# Reading mutations in a nanobody against Protein sleepless

The target is Protein sleepless, from Drosophilinae.

Target sequence: MPLKYHRLLLPLLLFAHQLLAEIPQCFHFTWLGAYSNHSNIHSENCESRVGDFNEIPCAEPLVVTTDDTVPDVKALWQNYTEDRENFLCQMSPGRSCVKYSYIFKGGIQNITYMCANVNSTNGCYRQTHPTGMVVEACVCTSRVGLIPCNGCSKSQSALMGWALCVLGLYQWLYKYRIV

Starting nanobody, numbered sequentially along the chain: QVQLVESGGGLVQPGGSLRLSCVASGFKYDPKIIYSVGWFRQAPGKEREGLSRIDMTGDGSTSYSDSVKGRFTISRDNAKNTVYLQMNSLKPEDTAVYYCARRDLHRRMRLIRTYWGQGTQVTVSS

A model of the two together, with the target as the first chain:
Amino acid sequence: MPLKYHRLLLPLLLFAHQLLAEIPQCFHFTWLGAYSNHSNIHSENCESRVGDFNEIPCAEPLVVTTDDTVPDVKALWQNYTEDRENFLCQMSPGRSCVKYSYIFKGGIQNITYMCANVNSTNGCYRQTHPTGMVVEACVCTSRVGLIPCNGCSKSQSALMGWALCVLGLYQWLYKYRIV
Amino acid sequence: QVQLVESGGGLVQPGGSLRLSCVASGFKYDPKIIYSVGWFRQAPGKEREGLSRIDMTGDGSTSYSDSVKGRFTISRDNAKNTVYLQMNSLKPEDTAVYYCARRDLHRRMRLIRTYWGQGTQVTVSS
Repeated sequence: MPLKYHRLLLPLLLFAHQLLAEIPQCFHFTWLGAYSNHSNIHSENCESRVGDFNEIPCAEPLVVTTDDTVPDVKALWQNYTEDRENFLCQMSPGRSCVKYSYIFKGGIQNITYMCANVNSTNGCYRQTHPTGMVVEACVCTSRVGLIPCNGCSKSQSALMGWALCVLGLYQWLYKYRIV
Repeated sequence: QVQLVESGGGLVQPGGSLRLSCVASGFKYDPKIIYSVGWFRQAPGKEREGLSRIDMTGDGSTSYSDSVKGRFTISRDNAKNTVYLQMNSLKPEDTAVYYCARRDLHRRMRLIRTYWGQGTQVTVSS
């Protein structure tokens, strides 16, 4: 190939490489409820909780809290931009973001955020067990550069993919009013 | 790319000794992470049992399960990225696949991640 045609091919290859490298992301971690104070030498992990979570997946890493307040995923996203690879997965083509919640007596007991292949449209799906347990799976599609969609509490943010993240709308309103 | 590899397993007579090694590779230094390494075992048809743990980030504090206390000793060589389990006074009941595992805690994000080796077989034959 002549040298002058190589000049046109190189910028196109770099541009195409950049587009392929930007894939939407999902949160990827499990919250097991309040930190259990097991004083033995066993590490807390998904295998140690198998009997407790037959109804929803368990995916590492685990998020540790001192109480039963659900993790603040917005703070995780905003405050740890350099460490996002530790709690995100790539939403490859054909995959969606999912939030699995295990709910008992009106309280969220466990949450798993992950990338998954699901045969369903975006939205939330519930299954109520005879024991009173509820398993909820919310499926969504993240957009590049925005907070992963499975970190929001509801899937009704279709008009604004992050509208469940109230601060995003609030910041937008402030910008137009201040400027 | 991160990997834990156990070695030093094999066949030993009751009352004998073995020294297991767990070599870590591919882990990058991160001052925000504290971690420990532990030894586990699993016999056929039984649940995985934790045996010992050593704090890798701090002063090297150790802990042991009652089933191995006094017979097994965990130690580290940070220059070689290696953790050892010295197993003395071995019994037929110690026959199992032995695993090492690294447990990382990201201090500020409070994330826990566990990495497992593939295991090494220890057989104590009477």

Every structure and outcome here is a computed prediction, with no binding measurement behind it.

## 1. R110L

The starting nanobody is the first reference. Its Arg110, in the CDR3 loop, lies against target Val64, and their backbones share a hydrogen bond. The leucine mutant is inferior by the score. It cannot be placed reliably on the target, so contacts offer no explanation.

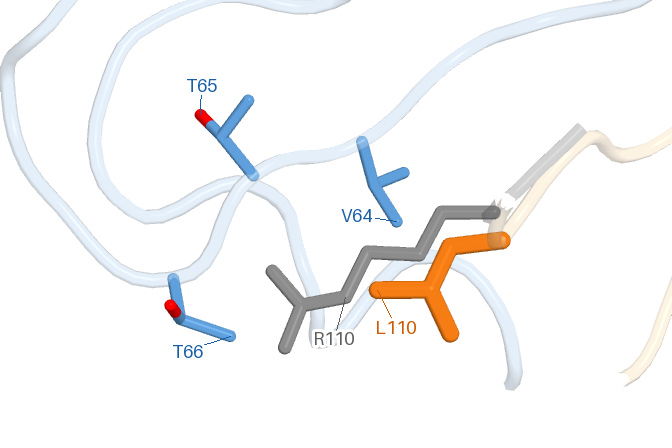
R110L near target Val64, Thr65 and Thr66, with the old side chain gray, the new one orange and target residues blue. Throughout, dashed lines are the polar contacts of just the one model drawn; some don't hold up in repeat predictions, and the text doesn't count them.

## 2. L111M+I112L

Binder Leu111 nestles among target Pro61, Val63, Asn86 and Phe87, while Ile112 pairs backbones with target Leu62 and touches Val64. This mutant comes out behind in the prediction, with no dependable pose. Both positions remain hydrophobic, so shape may matter, though neither mutation can be blamed alone.

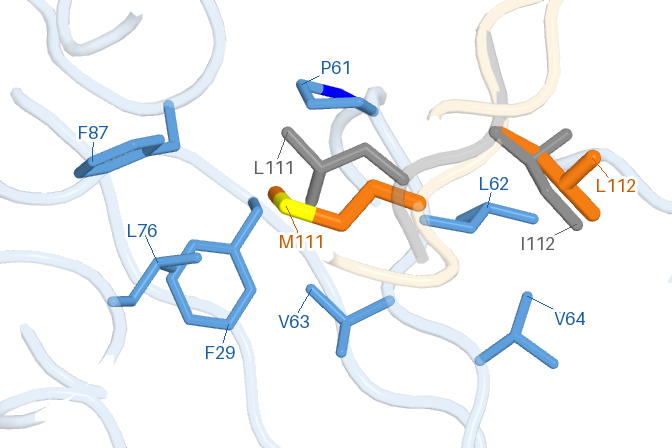
L111M+I112L overlaid on the reference pose, with target residues including Pro61, Leu62, Val63 and Phe87.

## 3. R107I

Arg107, in CDR3, has no lasting contact with the target. Isoleucine proves far superior by the score, and the mutant becomes the reference. Ile107 has no steady partner either, but the pose shifts. Removing a flexible, charged side chain may help indirectly, by changing how the loop sits.

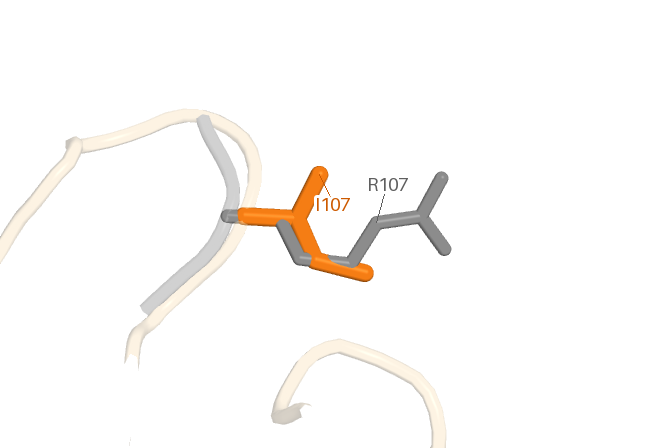
R107I, with no target residue near enough to draw.

## 4. R103K

In CDR3, Arg103 hydrogen-bonds to the backbone of target Ile41 and Glu44 and leans on His42. Lysine comes out behind in the prediction. It retains the His42 and Glu44 contacts but loses the Ile41 bond, suggesting that charge alone cannot replace arginine's broad array of hydrogen-bond donors.

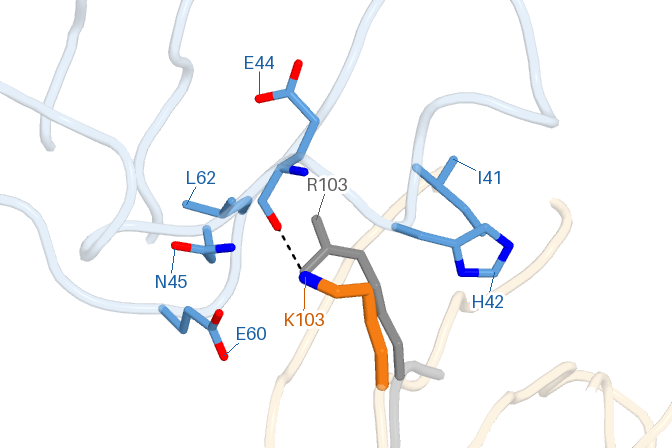
R103K beside target residues including Ile41, His42, Glu44 and Glu60.

## 5. R110V

Binder Arg110 still pairs with and rests against Val64, on a target strand. By the score, valine is far inferior. Its placement is uncertain, but a short, branched side chain may be a poor substitute for arginine's reach and polar tip.

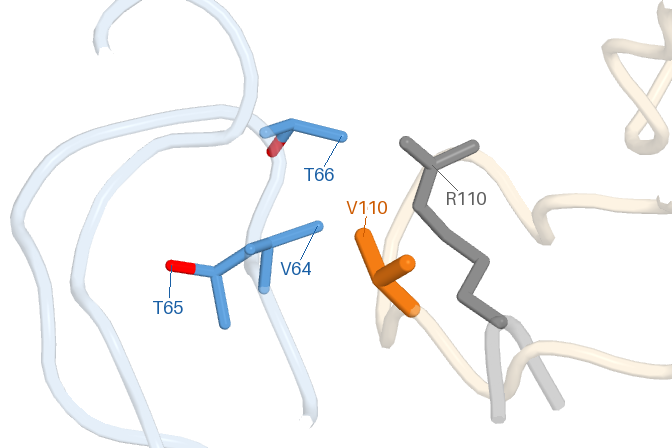
R110V near target Val64, Thr65 and Thr66.

## 6. I34T+L105F

Ile34, in CDR1, makes no steady target contact, and Leu105, in CDR3, touches target Ile41. The pair comes out ahead in the prediction, and both mutations enter the reference. Thr34 gains no partner, while Phe105 meets target His38. Aromatic packing is a plausible benefit, but the two effects cannot be separated.

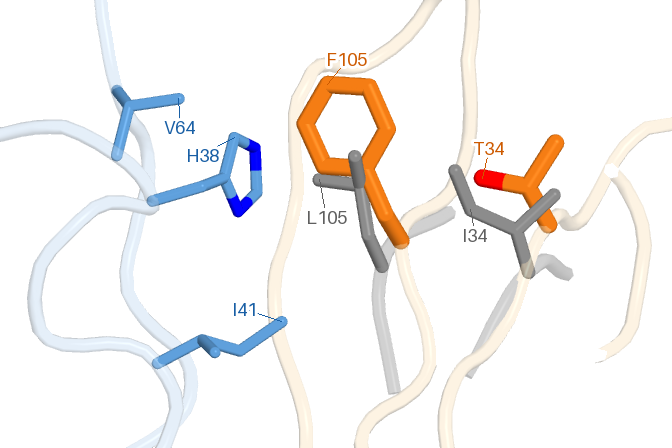
I34T+L105F with target His38, Ile41 and Val64.

## 7. M109Y

Met109, in CDR3, sits among target Leu76, Tyr80, Asp83, Asn86 and Phe87. The prediction puts tyrosine far behind. It loses Leu76 and Phe87, the most hydrophobic partners, perhaps because its rigid, hydroxyl-bearing ring fits this pocket poorly.

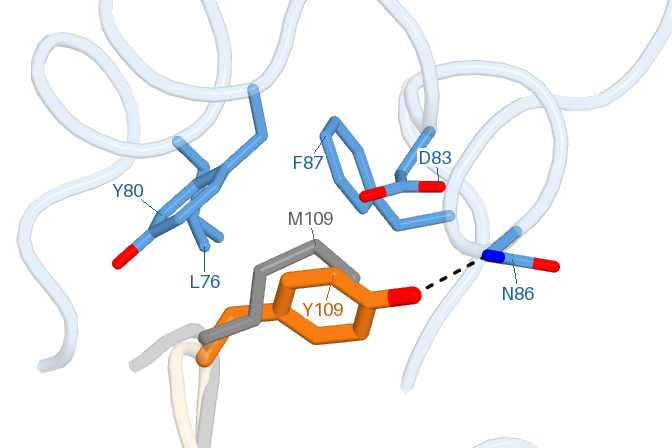
M109Y among target Leu76, Tyr80, Asp83, Asn86 and Phe87.

## 8. S36I+R110I

Ser36, in CDR1, lacks a regular target partner. Binder Arg110 packs and pairs with target Val64, now also bonding to that backbone through its side chain. The mutant is far inferior by the score and has no trustworthy pose. Isoleucine cannot supply the side-chain bond, although S36I may also contribute.

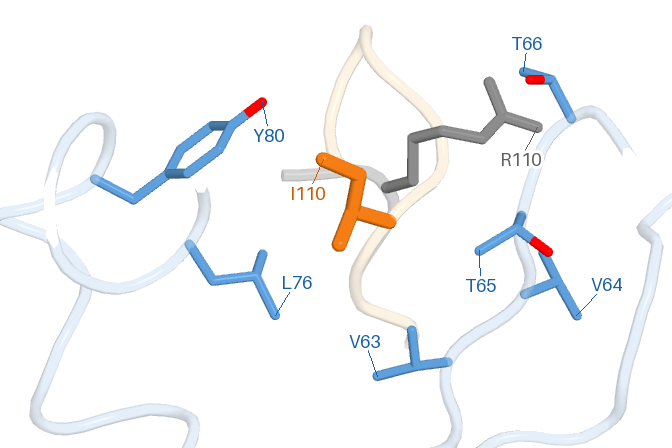
R110I with target residues including Val63, Val64, Thr65 and Thr66.

## 9. M109L

Binder Met109 occupies the pocket lined by target Leu76, Tyr80 and Phe87. Leucine comes out about level in the prediction, so the reference keeps methionine. Leu109 holds the pocket contacts except Leu76. Elsewhere, binder Arg103 gains packing against target Glu44, and binder Arg108 loses its backbone bond to target Tyr80. These changes may roughly cancel.

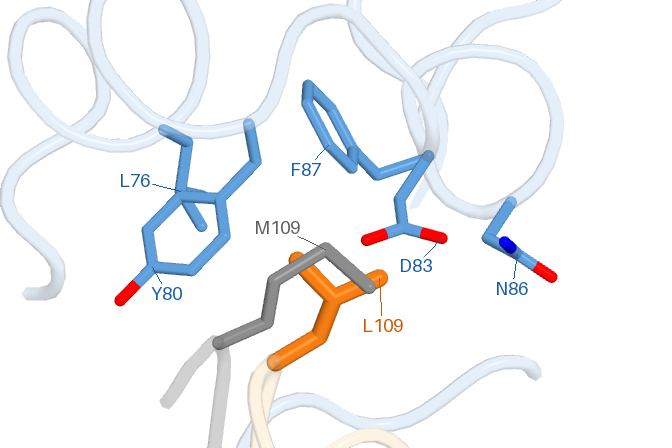
M109L among target Leu76, Tyr80, Asp83, Asn86 and Phe87.

## 10. R103Y

In this reference, binder Arg103 touches target Ile41, bonds to its backbone and forms a salt bridge with Glu60. Tyrosine falls far behind in the prediction. No reliable pose emerges, but a neutral ring cannot form that salt bridge, which may be part of the cost.

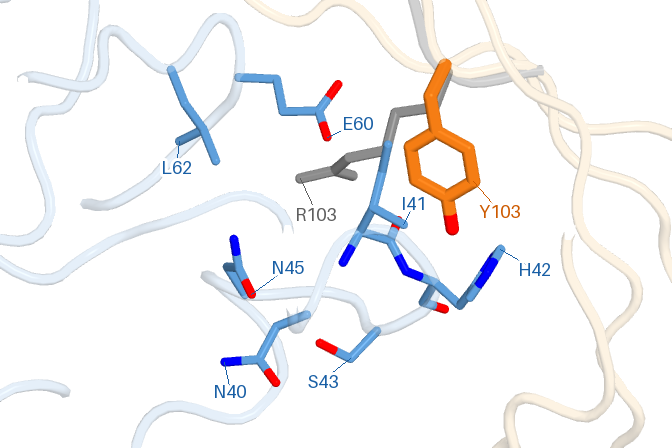
R103Y overlaid on the reference pose, near target residues including Ile41, His42 and Glu60.

## 11. M109I

Binder Met109 contacts target Leu76, Tyr80, Asp83, Asn86 and Phe87. The isoleucine mutant is superior by the score and becomes the reference.

Ile109 keeps all those partners. Binder His106 now touches and hydrogen-bonds to target Asp83, while binder Arg108 trades its backbone bond to target Tyr80 for a salt bridge with Glu82. Isoleucine, branched close to the backbone, may fill the pocket while steadying the surrounding loop.

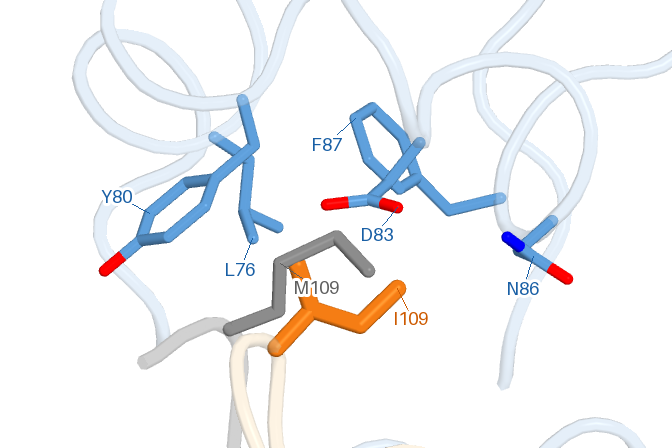
M109I among target Leu76, Tyr80, Asp83, Asn86 and Phe87.

## 12. S36L+R103V

Binder Ser36 only grazes target His42, whereas Arg103 engages target Ile41, His42, Glu44 and Glu60. This combination is far inferior by the score, and its position on the target is unresolved. Valine lacks arginine's length, charge and side-chain donors, a likely handicap, though S36L may share the blame.

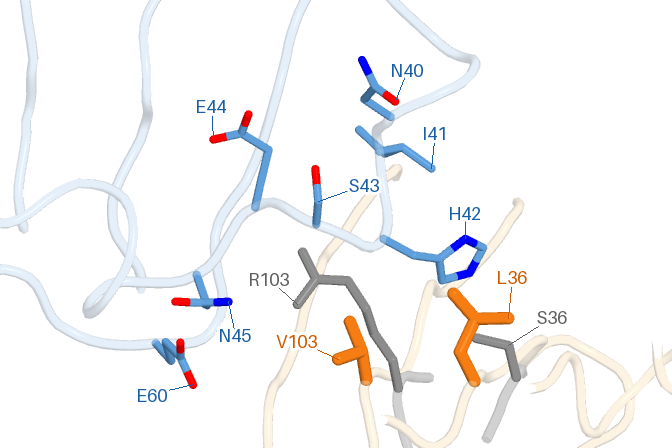
S36L+R103V near target residues including Ile41, His42, Glu44 and Glu60.

## 13. F105I+R110L

Binder Phe105 now rests on target Ile41, and Arg110 bonds to target Val64 through both backbone and side chain. Together the mutations come out behind in the prediction.

Ile105 still touches Ile41, and Leu110 keeps the packing and backbone pairing, but the side-chain bond disappears. Binder Arg103 also loses its bridge to target Glu60, and binder Ile109 loses target Asp83 and Asn86. The earlier result for R110L alone makes it a suspect, without clearing F105I.

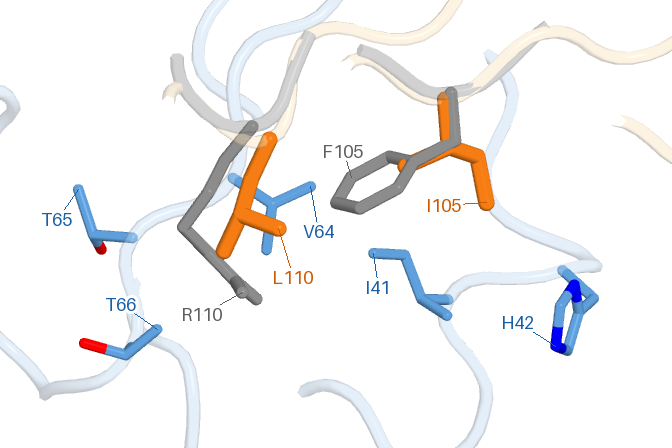
F105I+R110L with target Ile41, His42, Val64, Thr65 and Thr66.

## 14. R53F+R108N

Arg53, in CDR2, lies against target His42. Binder Arg108 touches target Tyr80 and pairs with the charge of Glu82. By the score, the mutant is inferior. Phe53 finds no steady contact, and neutral Asn108 keeps Tyr80 without the salt bridge. Either loss could account for the result.

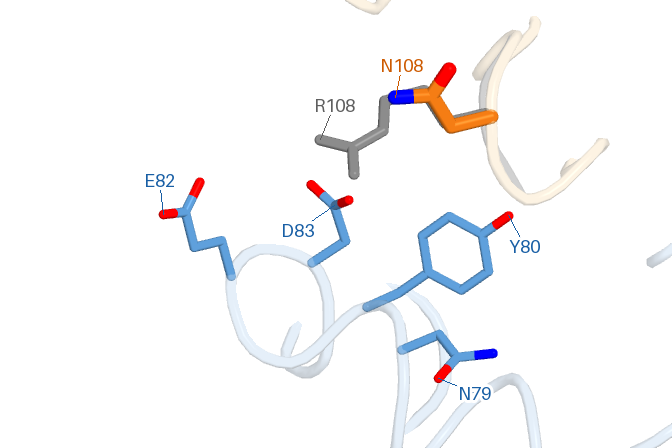
R108N beside target Asn79, Tyr80, Glu82 and Asp83.

## 15. I109V

Binder Ile109 reaches target Leu76, Tyr80, Asp83, Asn86 and Phe87. Valine, one carbon smaller, comes out behind in the prediction. It no longer reaches Asn86, and binder Arg103 loses its bridge to target Glu60, although binder Ile112 gains contact with target Val64. An underfilled pocket may let the loop settle differently.

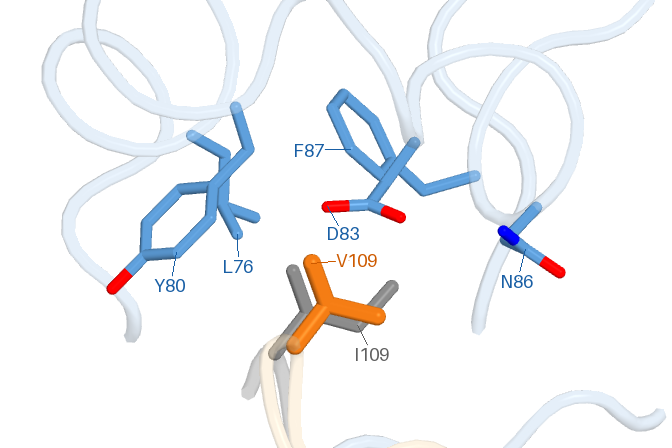
I109V among target Leu76, Tyr80, Asp83, Asn86 and Phe87.

## 16. R113Y

Arg113, in CDR3, lies along target Pro61 and hydrogen-bonds to the backbone of Asn86. Tyrosine is far inferior by the score and yields no convincing pose. Its stiff ring may be unable to combine that packing with the same hydrogen bond.

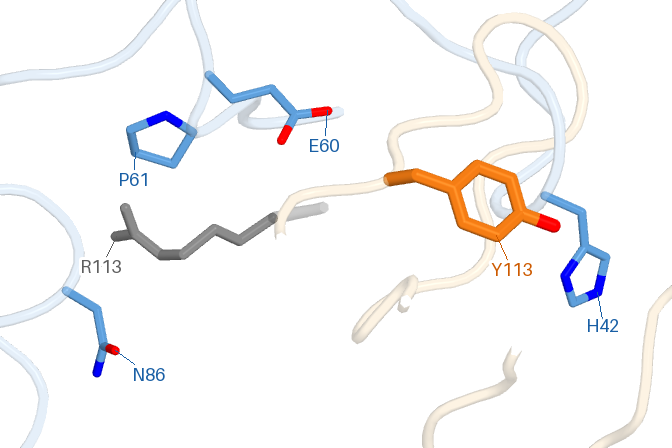
R113Y overlaid on the reference pose, with target His42, Glu60, Pro61 and Asn86.

## 17. R103H

Binder Arg103 links the backbone of target Ile41 and Glu44 with the charge of Glu60, and rests on Ile41 and His42. Histidine comes out far behind in the prediction. It bonds to the His42 backbone and touches His42 and Ser43, but makes no salt bridge. Binder Thr114 also loses its bonds to target Glu60, and binder Ile109 loses target Asp83. Histidine is probably too short and too weakly charged to span this site.

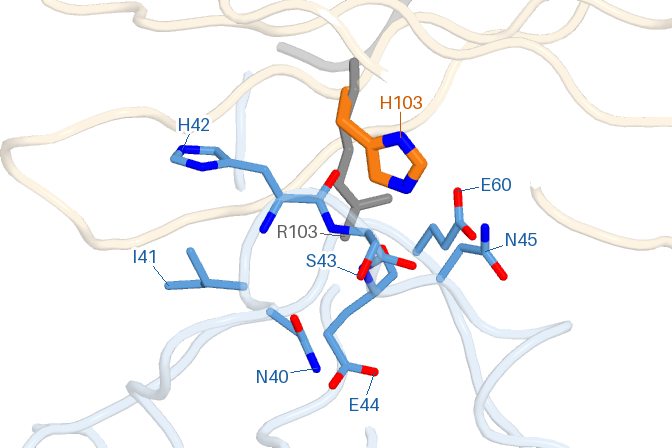
R103H near target residues including His42, Ser43, Glu44 and Glu60.

## What this target wants from a binder

The best design overall is mutant 11, which carries I34T+L105F+R107I+M109I and comes out far ahead of the start in the prediction.

Final sequence: QVQLVESGGGLVQPGGSLRLSCVASGFKYDPKITYSVGWFRQAPGKEREGLSRIDMTGDGSTSYSDSVKGRFTISRDNAKNTVYLQMNSLKPEDTAVYYCARRDFHIRIRLIRTYWGQGTQVTVSS

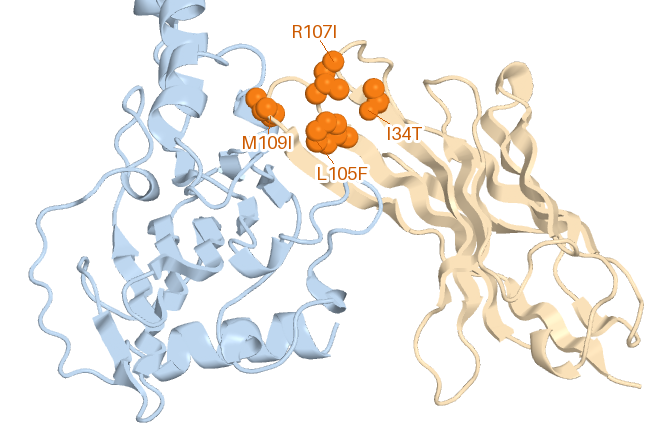
The whole final complex, target pale blue and binder pale orange, with side chains that differ from the start as orange spheres.

The predictions favor an interface carried by CDR3. Binder Arg110 and Ile112 pair backbones with target Val64 and Leu62, with Leu111 packed between Pro61, Val63, Asn86 and Phe87. Binder position 109 needs a medium-sized hydrophobic side chain, with isoleucine ahead of methionine and leucine. Isoleucine is also preferred to arginine at 107, despite making no steady contact, and Thr34 and Phe105 are supported only as a pair.

Around this core, the modelled binder meets acidic residues with basic or polar ones: Arg103 and Thr114 at target Glu60, Arg108 at target Glu82, and Lys32 and His106 at target Asp83. The predictions favor keeping arginine at binder positions 103, 110 and 113, where its side chain reaches the target backbone. They argue against replacing it, even with lysine at 103, and against making position 109 as small as valine or as bulky as tyrosine.